# Tuning a minibinder against a Nostoc DUF3368 protein

The target is a DUF3368 domain-containing protein from Nostoc, possibly just one domain of it. The site is mostly helical, with a hydrophobic patch bordered by charged side chains, and the binder has 64 residues.

Target sequence: MQIVLNSSPLIFLAKLSYLNQFIEYPDDFYIPQSVAEEISAKSDPASQTIQTLINTGKLQVRTSSLKTLLNSLNQRLGKGESEAIALGIELNADYILLDDSTARREAKRLGLSIKGTLAVIKKL

Starting binder: NKIWKEVEKLLKDEDDYDMFEDAFVAELEDNDEDFSSEEERDKYVKKIVKKAMKKVKEEKAKKQ

Predicted structure:
């Protein structure tokens, strides 16, 4: 499967030591460039774990080219959330990990499959 | 898992799920824990799930 992660579920999975277990699934995991930049500005253990997964290619950093959609979404959502939704469309992602309720509702309106941090923890 | 069955019974619609997710995330943001074992991590997760369920029950009672 192709899976896009926003910063909130990525950080919480790392903090709870679930991220390495989750990334072992044979899926393709993507994060927006803005999320990668947010992580690179931090130095805590969770951010270091995420940076390692970026550096080894387990988390694939992408930028969306859907500028009109991004501009529209950014009026209502944060940059990371907007890019995750746009990437979800662009990549035909099987689902997007989003925790923010406004972002989740907007993604559902666009026909996307959404999960939050809890859905991943329950699965594991 | 017994606790997840309780969660499913509590959460009837998208608004319930959103409320539960928000409560769970808020508890995680309030806590910066290092865990020495998977058992301690699992205990912590169960504790936070129970707190989030309590918060959702309280919020639903206020709206009814």
């Amino acid at each position: 499967m192709q899976i896009v992660l926003n910063s909130s579920p990525l950080i919480f999975l790392a903090k709870l030591s679930y991220l390495n277990q989750f990334i072992e699934y044979p899926d393709d995991f993507y994060i927006p460039q803005s999320v990668a930049e947010e992580i690179s500005a931090k130095s805590d253990p969770a951010s270091q774990t995420i940076q390692t997964l970026i550096n080894t290619g387990k988390l694939q950093v992408r930028t969306s080219s859907l500028k009109t959609l991004l501009n529209s979404l950014n009026q209502r959502l944060g940059k990371g959330e907007s890019e995750a939704i746009a990437l979800g469309i662009e990549l035909n992602a099987d689902y997007i990990l989003l925790d923010d309720s406004t972002a989740r509702r907007e993604a559902k309106r666009l026909g996307l499959s959404i999960k939050g941090t809890l859905a991943v923890i329950k699965k594991l | 898992n017994k606790i997840w069955k309780e969660v499913e019974k509590l959460l009837k619609d998208e608004d319930d799920y959103d409320m539960f997710e928000d409560a769970f995330v808020a508890e995680l943001e309030d806590n910066d824990e290092d865990f020495s074992s998977e058992e301690e991590r699992d205990k912590y997760v169960k504790k936070i799930v129970k707190k989030a369920m309590k918060k959702v029950k309280e919020e639903k009672a206020k709206k009814q």

All structures and outcomes here are computational predictions, and none has been measured in an experiment.

The binder's second helix lies across target Phe12, Leu118 and Ile121 and reaches Asp99, Arg104 and Lys108. Its first helix meets target Lys122, and its third sits against Leu16 and Tyr18. Each round mutates the working design, meaning the best binder so far.

## Round 1: Asp18Gln + Arg41Tyr

Asp18Gln + Arg41Tyr is expected to reduce affinity. Binder Asp18 forms salt bridges with target Arg104 and Arg105, while Arg41, in the third helix, hydrogen-bonds to target Tyr18 and the backbone of Leu16 and Ser17. Both charges disappear, and the variant has no reliable modelled placement, so either loss could be responsible.

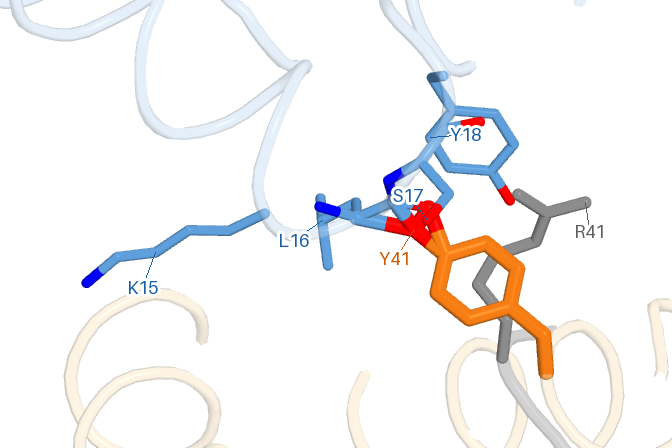
Arg41Tyr beside target Leu16, Ser17 and Tyr18, with the old side chain gray, the new one orange and target residues blue. These views use one predicted model apiece and draw its polar contacts as dashes; some don't hold up in repeat predictions, and the text doesn't count them.

## Round 2: Glu21His + Tyr44Asn

With Glu21His + Tyr44Asn, predicted affinity is essentially unchanged. In the second helix, histidine replaces a like-charge encounter with target Asp99 by a hydrogen bond, though it gives up contacts with target Thr117 and Leu118. In the third, Asn44 loses tyrosine's packing against target Leu16. A gain and a loss may be cancelling, and neither mutation is kept.

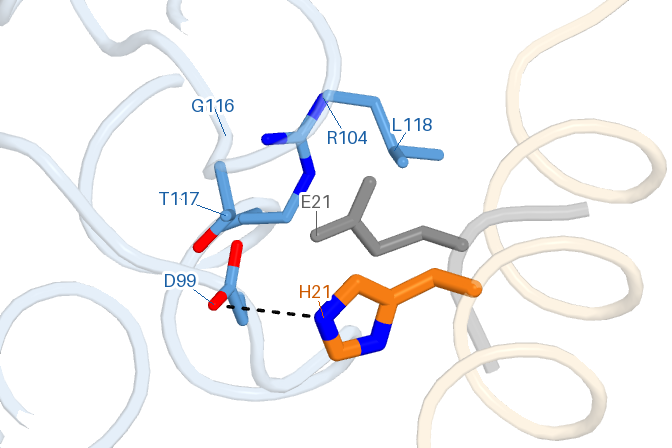
Glu21His near target Asp99, Arg104, Thr117 and Leu118.

## Round 3: Glu21Asn + Arg41His

The pair Glu21Asn + Arg41His is expected to lower affinity. Asparagine removes the negative charge near target Asp99, but histidine probably lacks arginine's reach toward the backbone of target Leu16 and Ser17. No dependable pose emerges to check that reading.

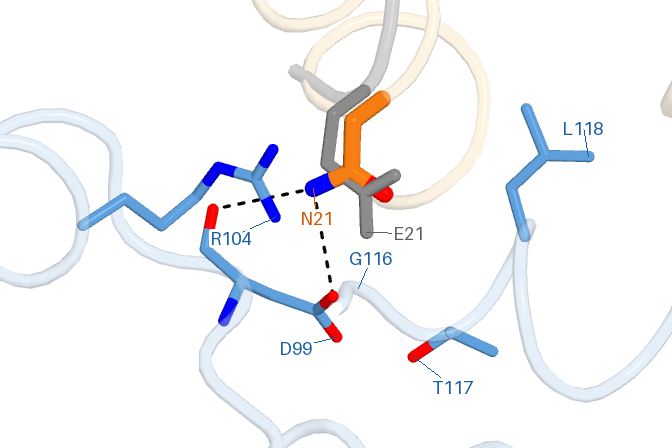
Glu21Asn near target Asp99, Arg104, Thr117 and Leu118.

## Round 4: Phe35Trp

Phe35Trp should leave predicted affinity about where it is. This binder loop residue rests on target Leu16, and the larger ring also reaches Lys15. The extra contact brings no evident benefit, so phenylalanine stays.

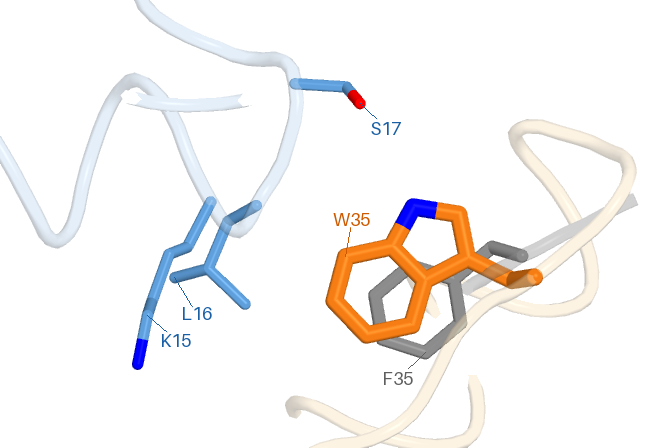
Phe35Trp beside target Lys15, Leu16 and Ser17.

## Round 5: Glu21Lys + Val25Ile

Affinity is expected to fall with Glu21Lys + Val25Ile. Lysine could complement target Asp99, but Arg104 is also nearby and might repel it. Isoleucine adds bulk where binder Val25 already fits against target Phe12 and Asp99. With the binder's placement uncertain, both explanations remain guesses.

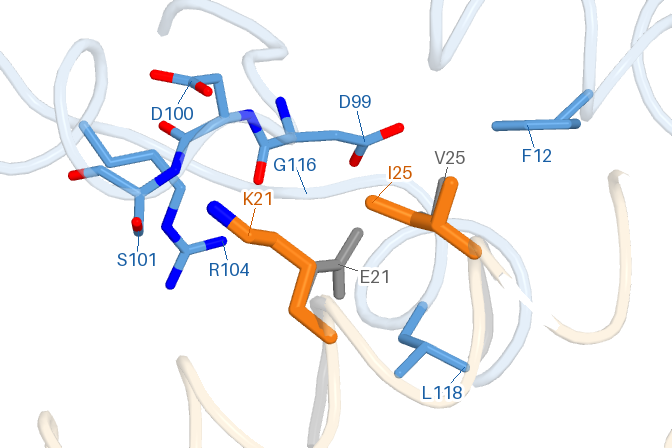
Glu21Lys + Val25Ile laid onto the earlier design's pose, near target Phe12, Asp99 and Arg104.

## Round 6: Asp18Glu + Glu21His

Asp18Glu + Glu21His is expected to enhance affinity greatly, and this becomes the working design. The longer Glu18 keeps the salt bridge to target Arg104 and trades Arg105 for Lys108. His21 hydrogen-bonds to target Asp99 and packs against Arg104 and Leu118. Elsewhere, binder Tyr17 gains target Leu118 and binder Leu28 gains target Thr117, while a few other contacts lapse.

Better reach and relief of charge repulsion are both plausible causes. His21 also appears in round 2 with a different partner, but neither mutation is tested alone.

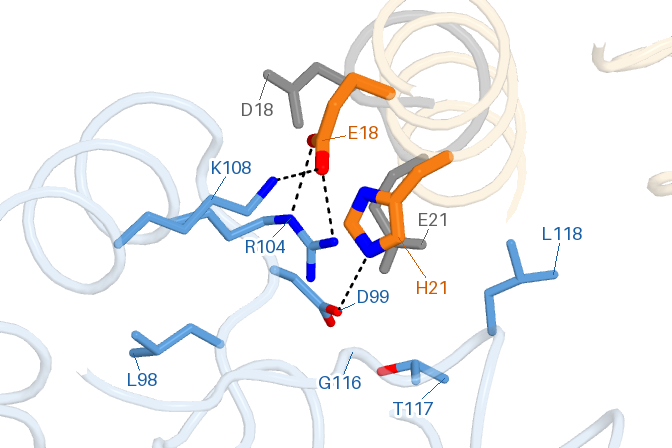
Asp18Glu + Glu21His around target Asp99, Arg104, Lys108 and Leu118.

## Round 7: Glu18Asp + Leu28Met

A large drop in affinity is expected from Glu18Asp + Leu28Met. The shortened acid holds target Arg104 but loses Lys108, and binder His21 no longer packs on Arg104. Met28, in the second helix, keeps target Phe12 and Leu16 but misses Thr117. This fits the idea that glutamate's length matters, although methionine may share the blame.

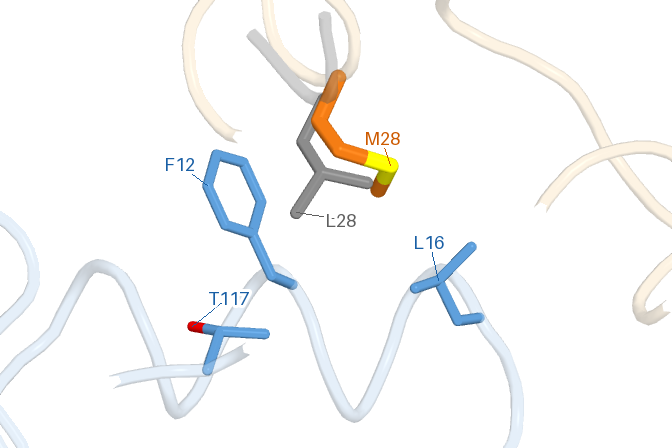
Leu28Met beside target Phe12, Leu16 and Thr117.

## Round 8: Glu8Asp + Tyr44Phe

Glu8Asp + Tyr44Phe is expected to enhance affinity, so both mutations carry forward. Asp8 preserves the first helix's salt bridge to target Lys122, and Phe44 still covers target Leu16 without the hydroxyl. Binder Val45 picks up target Tyr18, while binder Leu28 loses target Thr117. These modest shifts do not clearly explain the gain.

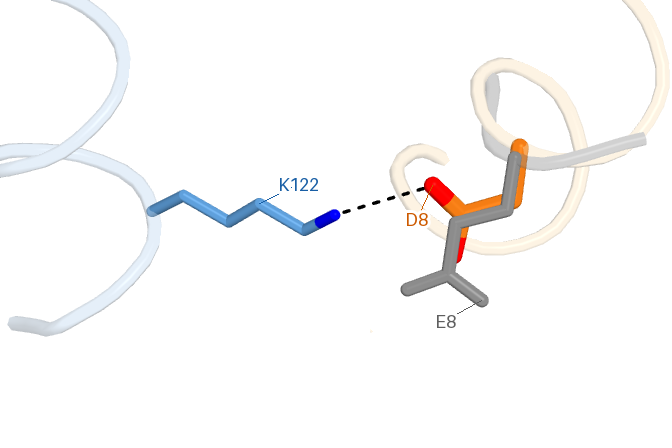
Glu8Asp next to target Lys122.

## Round 9: Val45Lys

On its own, Val45Lys is expected to reduce affinity sharply. Valine in the third helix packs against target Tyr18, whereas lysine hydrogen-bonds to that residue and extends to Ile121. Putting a long, charged side chain in these largely hydrophobic surroundings probably costs more than the hydrogen bond returns.

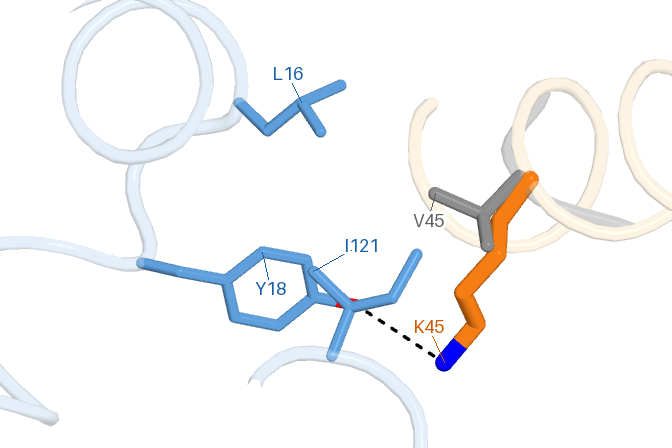
Val45Lys among target Leu16, Tyr18 and Ile121.

## Round 10: Phe24Asp + Leu28Phe

For Phe24Asp + Leu28Phe, the expectation is much lower affinity, and the model cannot settle on a pose. Binder Phe24 covers target Leu118 and Ile121, a poor environment for a carboxylate. A rigid ring replacing Leu28 could also crowd target Phe12.

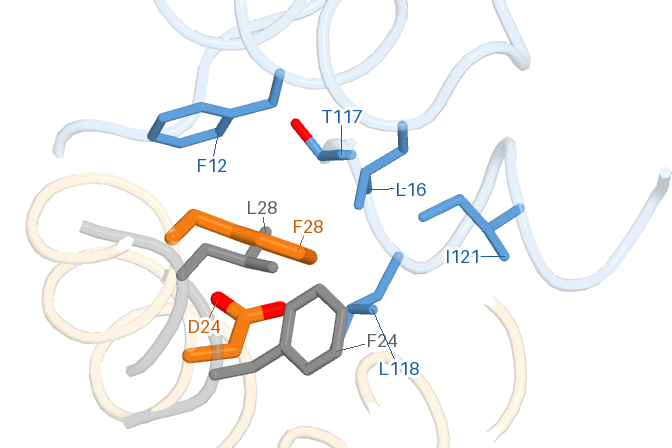
Leu28Phe + Phe24Asp beside target Phe12, Leu16, Leu118 and Ile121.

## Round 11: Glu14Trp + Val45Ser

Glu14Trp + Val45Ser is expected to cut affinity substantially. Tryptophan cannot make the salt bridge from the second helix to target Lys108, and serine offers little nonpolar surface to target Tyr18. The resulting complex is too uncertain to show which matters more.

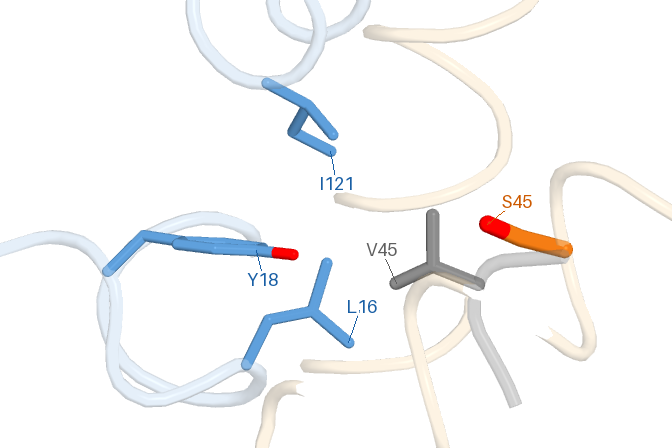
Val45Ser laid onto the earlier design's pose, near target Leu16, Tyr18 and Ile121.

## Round 12: Phe24Val + Arg41Leu

Predicted affinity falls steeply with Phe24Val + Arg41Leu, which yields no convincing bound arrangement. Valine has less surface to lay over target Leu118 and Ile121. Leucine's side chain cannot supply arginine's hydrogen bonds to target Leu16, Ser17 and Tyr18. Either change could account for the result.

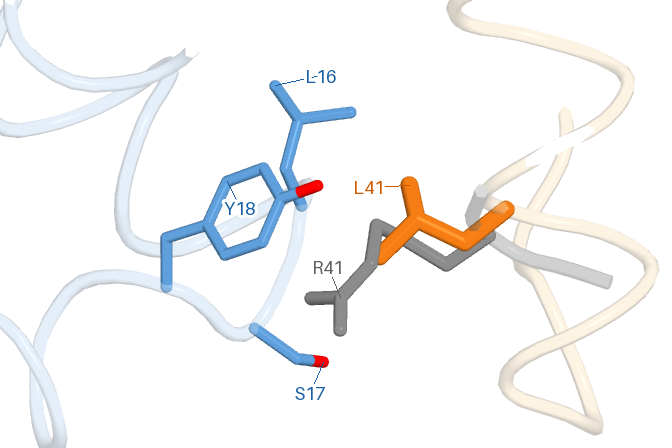
Arg41Leu beside target Leu16, Ser17 and Tyr18.

## Round 13: Asp34Tyr

Asp34Tyr is expected to enhance affinity and joins the working design. The binder's loop aspartate has no lasting contact with the target. Tyrosine packs against target Lys15, Pro45 and Ala46, and hydrogen-bonds to Asp44 and the Ala46 backbone. Binder Leu28 also regains target Thr117. This single mutation likely helps by extending the interface with a ring that carries a polar tip.

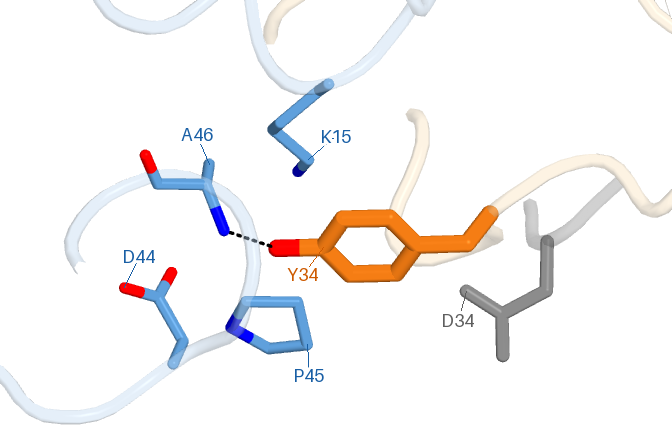
Asp34Tyr beside target Lys15, Asp44, Pro45 and Ala46.

## Round 14: Val45Ile

Little change in affinity is expected from Val45Ile. Isoleucine keeps the contact with target Tyr18 and adds Leu16 and Ile121. The position apparently accepts a slightly larger branched hydrocarbon without rewarding it, and valine remains.

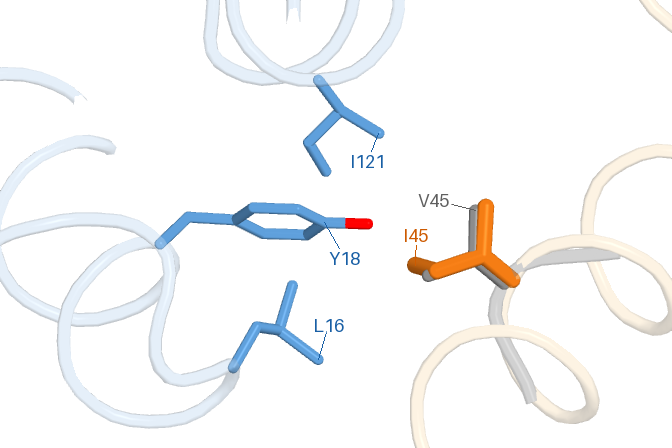
Val45Ile among target Leu16, Tyr18 and Ile121.

## Round 15: Val45Trp

Val45Trp is expected to reduce affinity by a wide margin. Tryptophan hydrogen-bonds to target Tyr18 and touches Ile121. Binder Asp32 gains a salt bridge to target Lys15, but binder Leu28 loses target Thr117 and binder Tyr34 loses its bond to the target's Ala46 backbone. The bulky ring may be nudging the binder out of position. Together with lysine and isoleucine, it suggests this spot needs something compact and nonpolar.

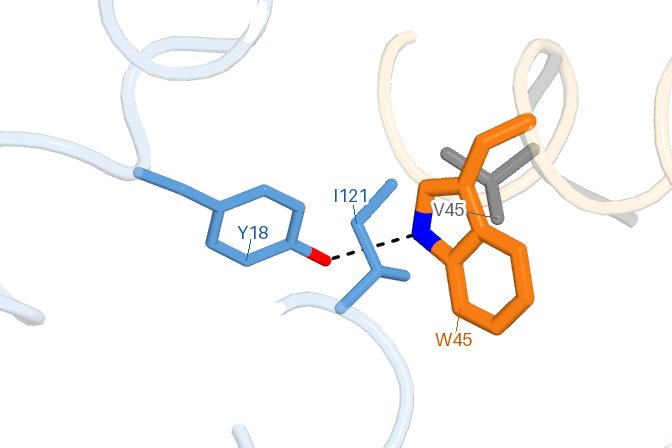
Val45Trp next to target Tyr18 and Ile121.

## Round 16: Glu14Gln + Tyr34Gln

Combining Glu14Gln + Tyr34Gln is expected to reduce affinity markedly. Neutral Gln14 only grazes target Lys108, where glutamate forms a salt bridge. Gln34 keeps none of tyrosine's contacts around target Lys15, Asp44, Pro45 and Ala46. Round 13 suggests that losing the ring contributes, but the charge may matter too.

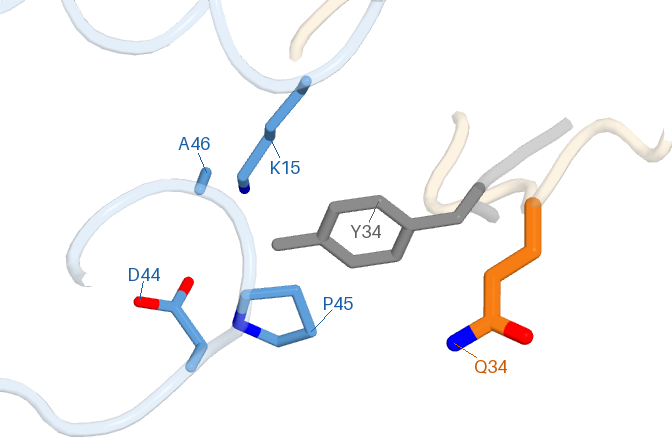
Tyr34Gln near target Lys15, Asp44, Pro45 and Ala46.

## Round 17: Tyr17Asp

Tyr17Asp is expected to lower affinity. The binder's tyrosine, in the second helix, packs on target Leu118, while aspartate makes no persistent contact, even with target Arg104 nearby. Lost hydrophobic cover is the likely cause, and tyrosine is retained.

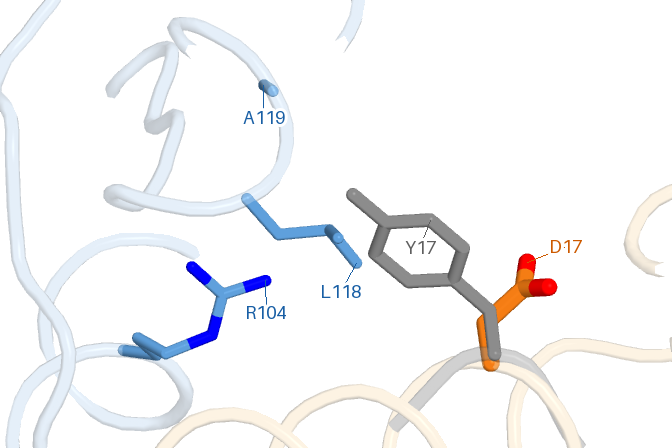
Tyr17Asp near target Arg104, Leu118 and Ala119.

## What this target wants

The best binder is the round 13 design, carrying Glu8Asp + Asp18Glu + Glu21His + Asp34Tyr + Tyr44Phe. Its interface is confidently modelled, and its predicted affinity is far above that of the starting binder.

Final binder: NKIWKEVDKLLKDEDDYEMFHDAFVAELEDNDEYFSSEEERDKFVKKIVKKAMKKVKEEKAKKQ

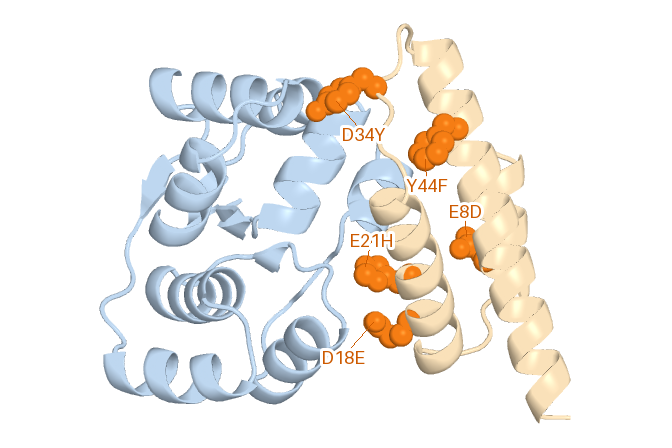
The final complex, with the target pale blue, the binder pale orange and side chains that differ from the start as orange spheres.

The predictions favor aromatic cover over target Leu118, supplied by binder Trp4, Tyr17, Phe20 and Phe24, with Val25 and Leu28 against target Phe12. Around that core, they favor acids at binder positions 8, 14 and 18 facing target Lys122, Lys108 and Arg104, and histidine at 21 beside target Asp99. Most of these assignments rest on contacts or paired mutations; among them, only Tyr17 is tested alone.

On the other flank, the models prefer binder Tyr34 reaching target Asp44, Pro45 and Ala46, aromatic residues at 35 and 44 over target Leu16, and valine or isoleucine at 45 against target Tyr18. Binder Arg41 looks worth keeping for its backbone hydrogen bonds, since every variant replacing it fares worse, though always alongside another mutation.

The predictions argue against charged or bulky residues at binder position 45, against swapping the rings at 17, 24 or 34 for small or polar side chains, and against assuming that an added contact means tighter binding.